# A nanobody at the helical face of a bacterial protein

Let's begin with a lysine. It projects from a helix of our target, a bacterial carboxymuconolactone decarboxylase family protein, and our starting nanobody meets it with a salt bridge, backbone hydrogen bonds and nonpolar packing. Every structure and outcome here is a model's prediction, and none comes from an experiment.

Target: MVPLPEPYRRFQEEYAQVWRAYDALGSAAHGAGPLDERSRALVKLGIAIGAQHEGAVHSHVRKALDAGVSKDEIRHAALLAVTTLGFPAMMAALTWVEDMLK

Starting nanobody: EVQLVESGGGLVQPGGSLRLSCAASGFTFGDGDIIGWVRRAPGKGEELVARLRLSNGSTSYADSVKGRFTISADISKNTAYLQMNSLRVEDTAVYYCARDSLYFDFFDGDFAYWGQGTLVTVSS

Here is the predicted structure of the unmutated complex.
């Protein structure tokens, strides 16, 4: 478990209205279409990998495991990035994935 | 205002039981939410003791509390719970209710909202 950084907590307090709007947008997007839980979890993981955001990848690996996605399926999602993002970016994603699967 | 308010902490003897509550206000718990209970013991870091995914009821627990603690939620009351049984001195900590979502994805933090915490002291 990784605690929320202090600047993040301060933002929620100081800019609560902005944060509430962001949360509402996320909730709306989450429920806007027919993807099932497993599919949605894998898509979110893939987006995090594409964005190359280490923390987002860690977060979405945990959420994919909760959705019943297997460790091998999660590894496969990272491997799929290689032809779009290139080998170094795919290896970074795979490393971040493995941080959470050990 | 969006808030998570914990209650139910207190002093309890080893072997005892306690139930913590987490009331949400300013938003409603829903399908895209994950609820967690995190504790911070004196001189130690944070430990995620329980996690509940509301969409499918999936739960997970830290090894240190498995079999003794149970996380649950009552959506109609917009409230989450942590039932703590067979309490031990090492369970003494401040307990925080925390919320994450399936759509928050830009930070290496498990939970976006944290309550103020409630103190649990296990002592004879």
């Amino acid at each position: 478990m990784v605690p929320l950084p202090e600047p993040y907590r301060r933002f929620q307090e100081e800019y609560a209205q902005v944060w509430r709007a962001y949360d509402a947008l996320g909730s709306a997007a989450h429920g806007a279409g027919p993807l099932d839980e497993r599919s949605r979890a894998l898509v979110k993981l893939g987006i995090a990998i594409g964005a190359q955001h280490e923390g987002a990848v860690h977060s979405h690996v945990r959420k994919a495991l909760d959705a019943g996605v297997s460790k091998d399926e999660i590894r496969h999602a990272a491997l799929l990035a290689v032809t779009t993002l290139g080998f170094p970016a795919m290896m970074a994603a795979l490393t971040w994935v493995e941080d959470m699967l050990k | 205002e969006v808030q998570l308010v914990e209650s139910g902490g207190g002093l309890v003897q080893p072997g005892g039981s306690l139930r913590l509550s987490c009331a949400a206000s300013g938003f409603t718990f829903g399908d895209g939410d994950i609820i967690g209970w995190v504790r911070r013991a004196p001189g130690k870091g944070e430990e995620l003791v329980a996690r509940l995914r509301l969409s499918n009821g999936s739960t997970s627990y830290a090894d240190s509390v498995k079999g003794r603690f149970t996380i649950s939620a009552d959506i109609s009351k917009n409230t989450a719970y942590l039932q703590m049984n067979s309490l031990r001195v090492e369970d003494t900590a401040v307990y925080y209710c925390a919320r994450d979502s399936l759509y928050f994805d830009f930070f290496d933090g498990d939970f976006a909202y944290w309550g103020q915490g409630t103190l649990v002291t296990v002592s004879s």

Numbering runs sequentially along each chain, without an antibody scheme. Mutated residues always belong to the binder. Each mutant is made from, and compared with, the best design so far, which we call the incumbent.

## Arg51→Leu + Ser55→Arg

We start in CDR2, where Arg51 forms a salt bridge with target Asp66 and Ser55 hydrogen-bonds to target Glu37. With leucine and arginine in their places, predicted affinity falls far below the incumbent's. No reliable pose emerges, so the lost charge pair and the added bulk both remain suspects.

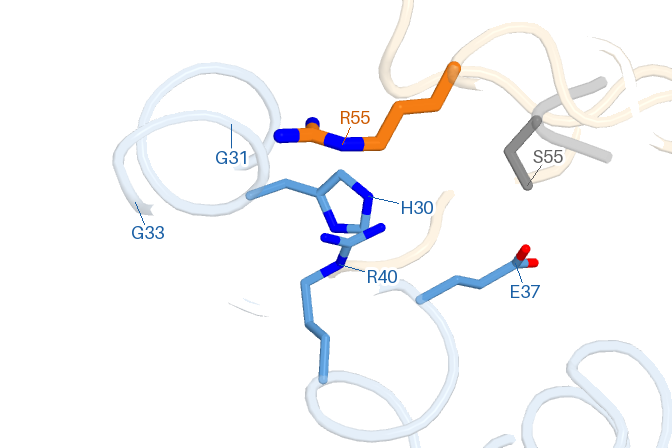
Ser55→Arg near target Glu37 and Arg40, with the old side chain gray, the new one orange and target residues blue. Dashes in these pictures mark polar contacts in a single prediction; some don't hold up in repeat predictions, and the text doesn't count them.

## Asp31→Lys + Asp100→Asn + Asp110→Asn

These aspartates pair with target Arg40, Lys63 and Arg62, respectively. According to the model, mutating them together sharply decreases binding. The pose is uncertain, but removing so much negative charge opposite basic residues is a plausible cause.

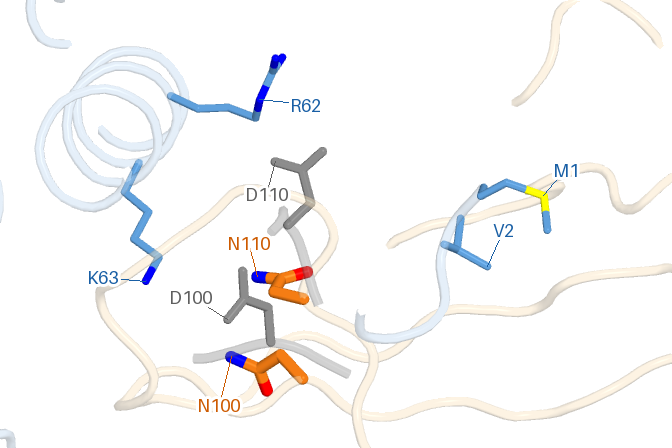
Asp100→Asn + Asp110→Asn, with target Met1, Val2, Arg62 and Lys63.

## Ile34→Lys

Ile34, in CDR1, rests against target Lys63. Compared with the incumbent, the lysine mutant is predicted to be far weaker. The model cannot place it confidently; presumably a positive charge is unwelcome beside the target's own.

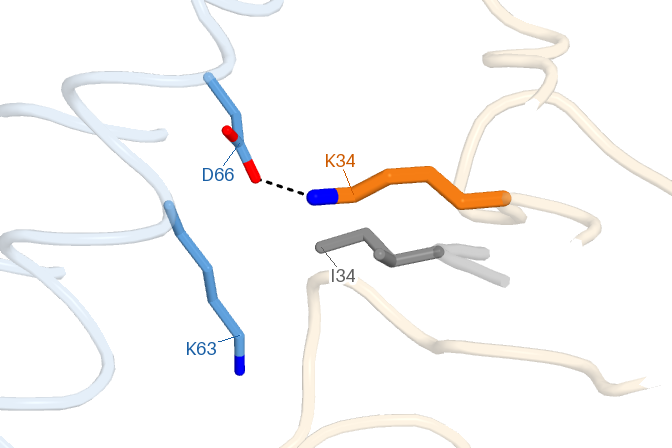
Ile34→Lys beside target Lys63 and Asp66.

## Arg53→Leu + Asp105→Pro + Phe107→Tyr

Arg53 in CDR2 pairs with target Glu37. In CDR3, Asp105 touches target Ala56 and His60, and Phe107 touches target Tyr8. The computed effect is reduced engagement. Without a dependable pose, we cannot apportion the blame.

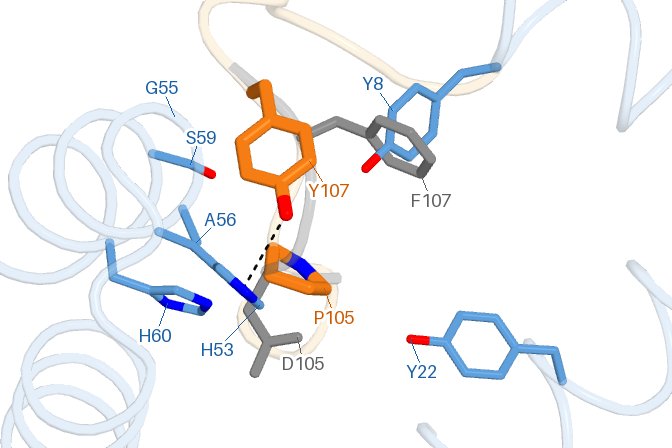
Asp105→Pro + Phe107→Tyr, with target Tyr8, Ala56 and His60.

## Asp100→Ser + Tyr103→Phe

Asp100 pairs with target Lys63, while Tyr103 lies along a target helix, covering Gly26, Ser27 and His30 and hydrogen-bonding to Asp23. Predicted affinity drops steeply, and the pose is unresolved. A carboxylate and a hydroxyl vanish together, and either could matter.

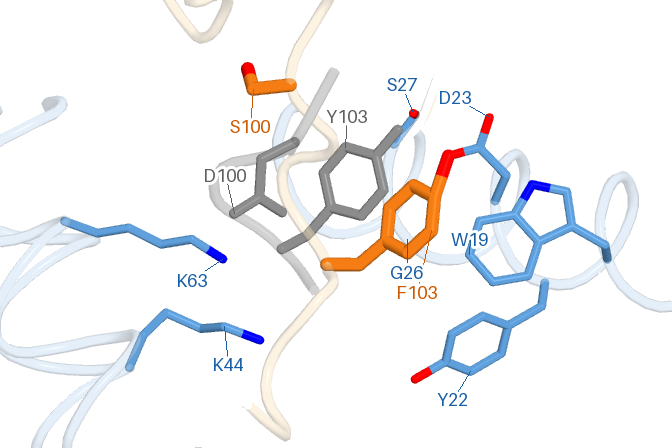
Asp100→Ser + Tyr103→Phe, with target Asp23, Ser27 and Lys63.

## Tyr103→Asn

Now that helix-covering tyrosine changes alone. In the model, asparagine decreases binding. It hydrogen-bonds to target Asp23 and Ser27 but misses His30, and the neighboring binder backbone loses its bonds to target Lys63. Extra polar contacts apparently cannot replace the ring.

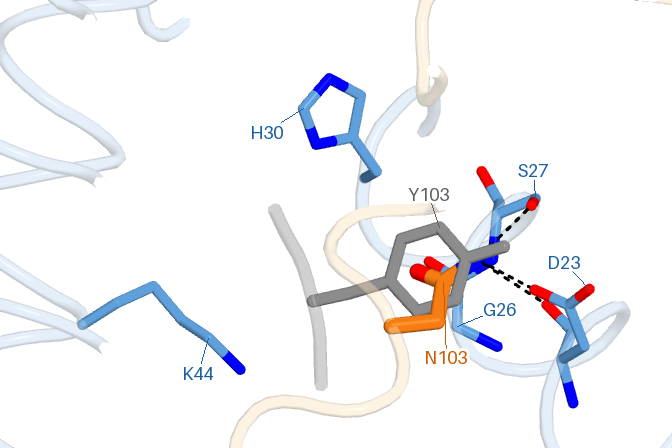
Tyr103→Asn against target Asp23, Gly26, Ser27 and His30.

## Arg53→Leu + Phe104→Leu + Ala112→Gly

Arg53 pairs with target Glu37, Phe104 nestles against target Trp19, Tyr22 and Asp23, and Ala112's backbone bonds to target Gln12. Predicted binding is about equivalent, so we keep the starting design. Leu53 touches target Asp66, while Leu104 and Gly112 preserve the backbone bonds to target Lys63 and Gln12, which may explain the tolerance.

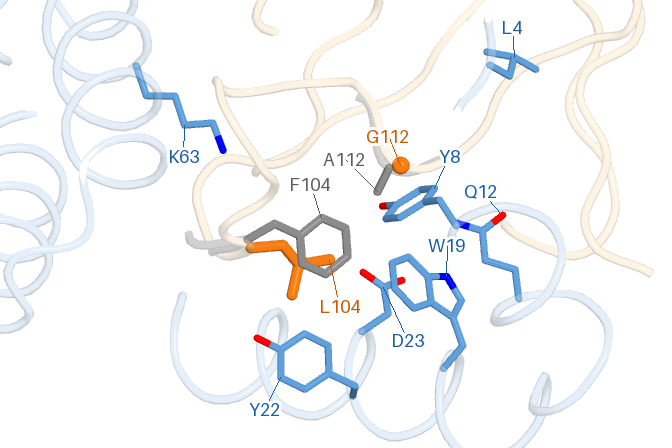
Phe104→Leu + Ala112→Gly, with target Gln12, Trp19, Tyr22 and Lys63.

## Ala112→Glu + Tyr113→Phe

Next to Ala112 and its bond to target Gln12, Tyr113 hydrogen-bonds to target Trp19 and Asp23. Modelled engagement is comparable, and the incumbent stays. Glu112 only grazes the target, and Phe113 leans on target Gln12. The tyrosine's hydrogen bonds seem dispensable.

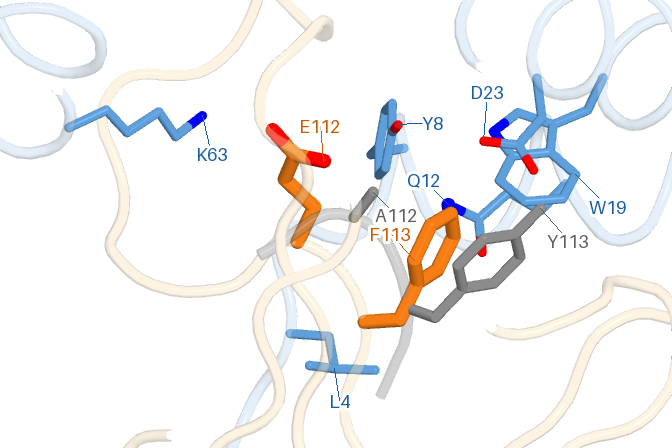
Ala112→Glu + Tyr113→Phe near target Gln12, Trp19 and Asp23.

## Ala112→Pro + Tyr113→Leu

The same pair, facing target Gln12, Trp19 and Asp23, now becomes proline and leucine. Predicted affinity increases, making this the incumbent. Pro112 keeps the backbone bond and adds packing against target Tyr8, while Leu113 makes little contact. Proline may steady the end of CDR3, though its contribution is not isolated.

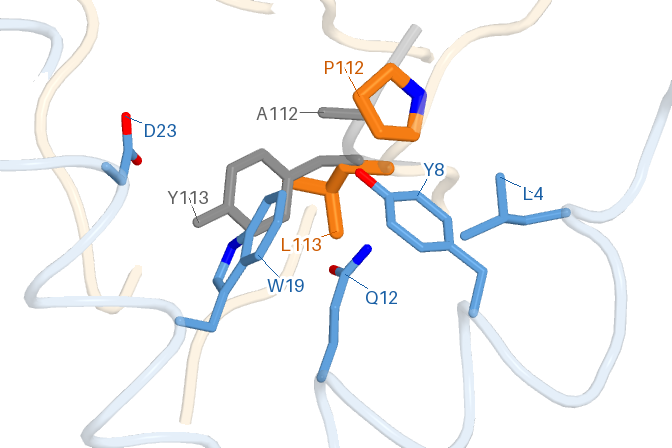
Ala112→Pro + Tyr113→Leu, with target Tyr8, Gln12 and Trp19.

## Leu102→Asp + Phe106→Trp

Leu102 touches target His30 and Lys63, and Phe106 sits against target Tyr8 and Trp19. According to the model, binding decreases. Trp106 adds a hydrogen bond to target Tyr22, but Asp102 loses target Lys63. An acid near target Glu37, or the larger ring, could be responsible.

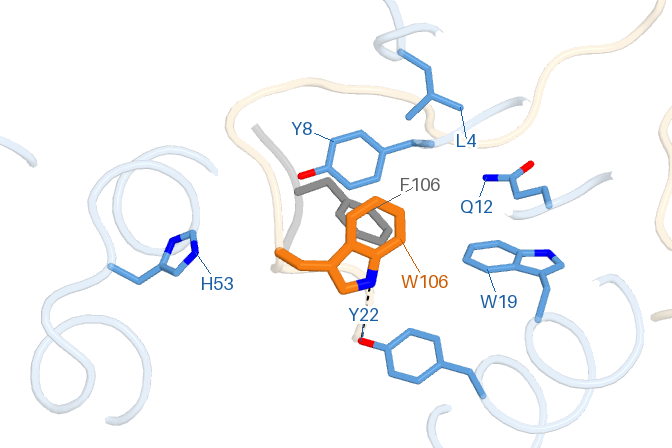
Phe106→Trp among target Tyr8, Trp19 and Tyr22.

## Tyr103→Leu + Asp108→Ser + Gly109→Ile

Tyr103 bonds to target Asp23, Asp108 pairs with target Arg62, and Gly109 has no lasting contact. Against the incumbent, this mutant is expected to be much weaker. No trustworthy pose tells us whether the lost ring, charge or flexibility matters most.

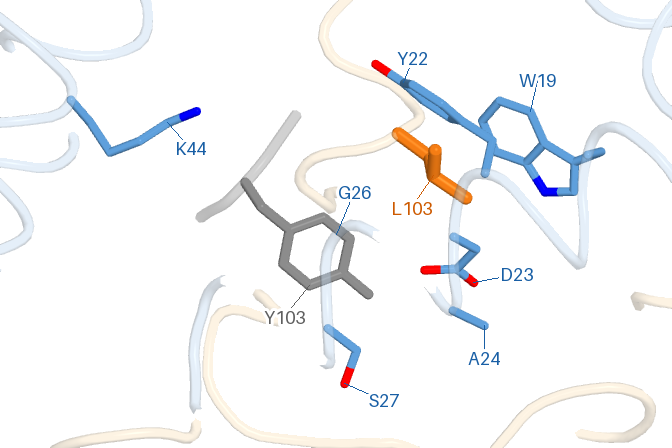
Tyr103→Leu laid onto the earlier design's pose, near target Asp23, Gly26 and Ser27.

## Arg53→Leu + Leu102→Gln

Arg53 holds its salt bridge to target Glu37, and Leu102 touches target His30 and Lys63. Computed engagement improves, and we carry both mutations forward. Gln102 now hydrogen-bonds to target Glu37 while staying against His30, and Leu53 rests on target Asp66. CDR3 seems to take over a polar job from CDR2.

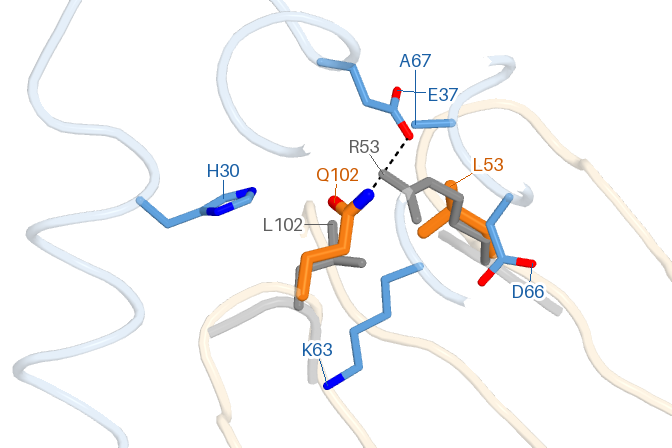
Arg53→Leu + Leu102→Gln, with target His30, Glu37 and Asp66.

## Asn56→Ser + Gln102→Leu + Phe104→Tyr

Asn56 bonds to the backbone of target Asp66, Gln102 bonds to target Glu37, and Phe104 meets target Trp19 and Tyr22. Predicted affinity is greatly decreased. Tyr104 gains a hydrogen bond to target Asp23, but Ser56 and Leu102 make neither of the old ones. Those losses, or the cost of burying a hydroxyl, may outweigh the gain.

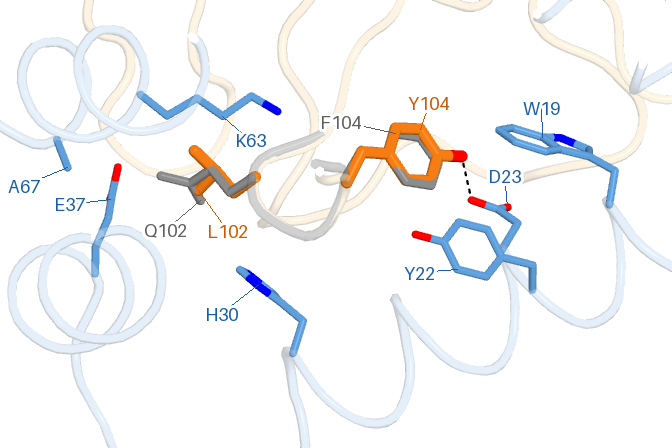
Gln102→Leu + Phe104→Tyr, with target Trp19, Asp23, His30 and Glu37.

## Arg51→Glu + Gly109→Leu

Arg51 pairs with target Asp66 but also sits near the positive target Arg62; Gly109 has no steady partner. The model has these mutations decreasing binding. Glu51 pairs with that arginine and now faces the aspartate, apparently trading one repulsion for another. Leu109 reaches target Pro5 and Tyr8, perhaps at a cost in loop flexibility.

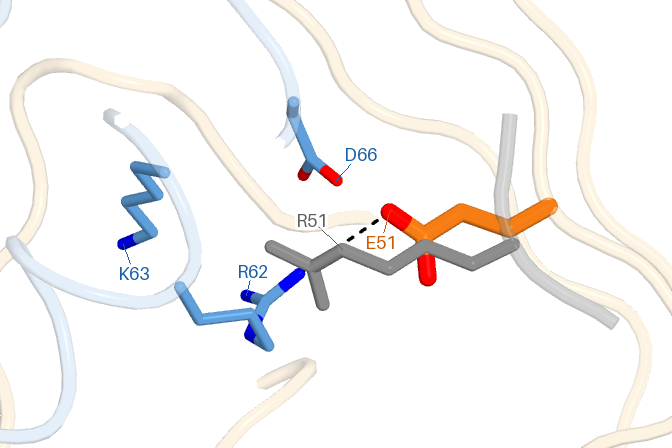
Arg51→Glu beside target Arg62, Lys63 and Asp66.

## Gln102→Glu + Phe104→Tyr + Pro112→Gly

Gln102 bonds to target Glu37, Phe104 lies against target Trp19 and Tyr22, and Pro112 contacts target Tyr8 and Gln12. The mutant is predicted to be far weaker than the incumbent. Glu102 gains a salt bridge to target Arg40 but sits close to Glu37, Tyr104 bonds to target Asp23, and Gly112 nearly loses contact. Repulsion, the added hydroxyl and a looser loop are all candidates.

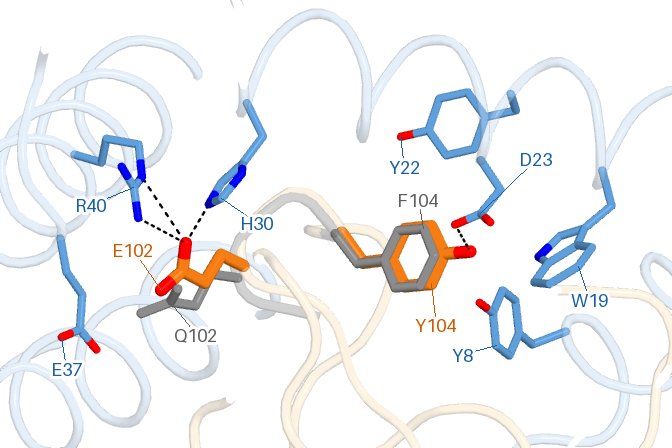
Gln102→Glu + Phe104→Tyr, with target Asp23, His30, Glu37 and Arg40.

## Ser101→Val

Ser101 hydrogen-bonds to target Lys63 through its backbone. With valine, modelled engagement improves, and we have a new incumbent. That bond is unchanged, and contacts elsewhere are both gained and lost, so they offer no clear explanation. A branched side chain may help the loop hold its shape.

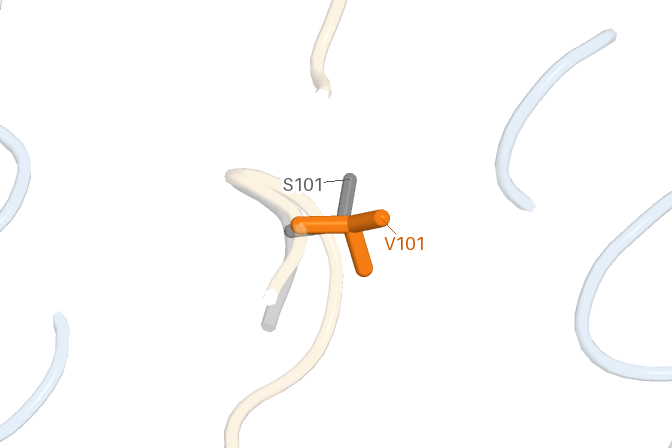
Ser101→Val, with no target residue close enough to be drawn.

## Asp31→Gly + Phe106→Leu + Leu113→Tyr

Asp31 pairs with target Arg40 but lies near target Glu37. Phe106 touches target Tyr8 and Trp19, and Leu113 has no steady partner. Predicted affinity increases, and all three mutations are kept. Gly31 removes both the salt bridge and the like-charge encounter, Leu106 also reaches target Tyr22, and Tyr113 restores bonds to target Trp19 and Asp23. Any of these could contribute.

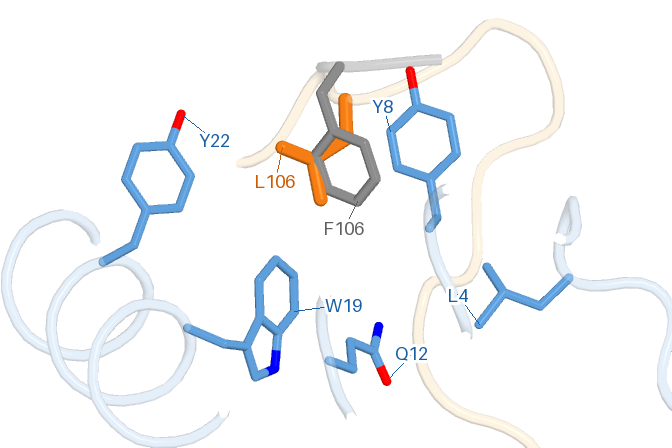
Phe106→Leu among target Tyr8, Trp19 and Tyr22.

## Asp105→Pro

Asp105 lies against target Ala56 and hydrogen-bonds to target His60. According to the model, proline greatly decreases binding. It merely brushes the target, and binder Leu106 loses its backbone bond to target Tyr8. Besides removing a polar contact, proline probably distorts this stretch of loop.

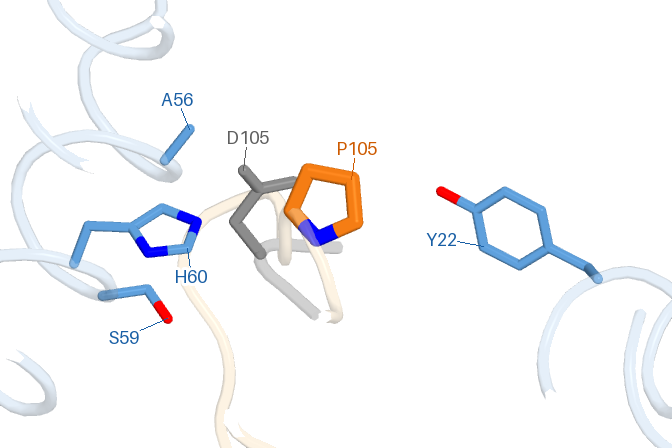
Asp105→Pro near target Tyr22, Ala56, Ser59 and His60.

## Gln102→Tyr + Tyr103→Asn

Gln102 bonds to target His30 and Glu37, while Tyr103 covers the target helix from Asp23 to His30. Against the incumbent, predicted binding is much weaker. The pose shifts, with Tyr102 against target His30 and Lys63, and Asn103 still bonding to target Asp23 but covering less helix. A ring at the neighboring position seems no substitute.

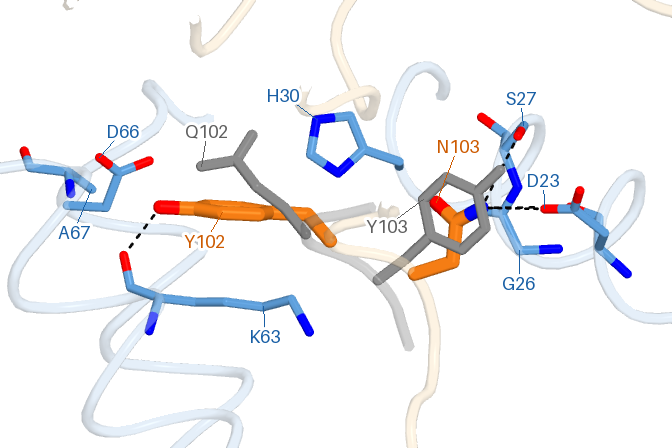
Gln102→Tyr + Tyr103→Asn, with target Asp23, Gly26, His30 and Lys63.

## What this target asks of a binder

Our best design carries Asp31→Gly + Arg53→Leu + Ser101→Val + Leu102→Gln + Phe106→Leu + Ala112→Pro. It is predicted to bind far better than the start, with a confidently modelled interface.

Final nanobody: EVQLVESGGGLVQPGGSLRLSCAASGFTFGGGDIIGWVRRAPGKGEELVARLLLSNGSTSYADSVKGRFTISADISKNTAYLQMNSLRVEDTAVYYCARDVQYFDLFDGDFPYWGQGTLVTVSS

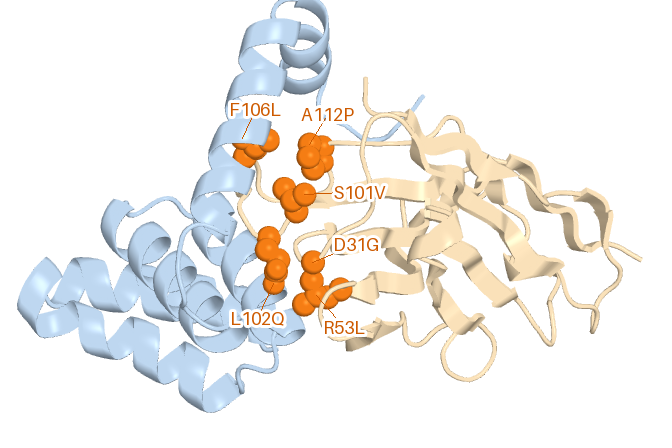
The whole final complex, with the target pale blue, the binder pale orange and side chains that differ from the start as orange spheres.

So we return to target Lys63. The predictions favor surrounding it with the binder's nonpolar Ile34, acidic Asp100 and Asp110, and the backbone of residues 101 and 104. Nearby, they favor keeping binder Asp108 opposite target Arg62, and binder Arg51 opposite target Asp66, although these charges were only changed alongside other mutations.

CDR3 carries most of the interface. There the predictions favor valine at 101, neutral glutamine at 102 for target His30 and Glu37, and tyrosine at 103 along the helix. The target's aromatic patch of Tyr8, Trp19 and Tyr22 suits phenylalanine or leucine at binder positions 104 and 106, with proline at 112.

The clearest things to avoid in the binder, each tested alone, are lysine at 34, asparagine at 103 and proline at 105. Acids at 102 and tyrosine at 104 also look unfavorable, but appear only in combinations. And be wary of judging a mutation by the hydrogen bond it adds: several mutants gain one and are still predicted to bind more weakly.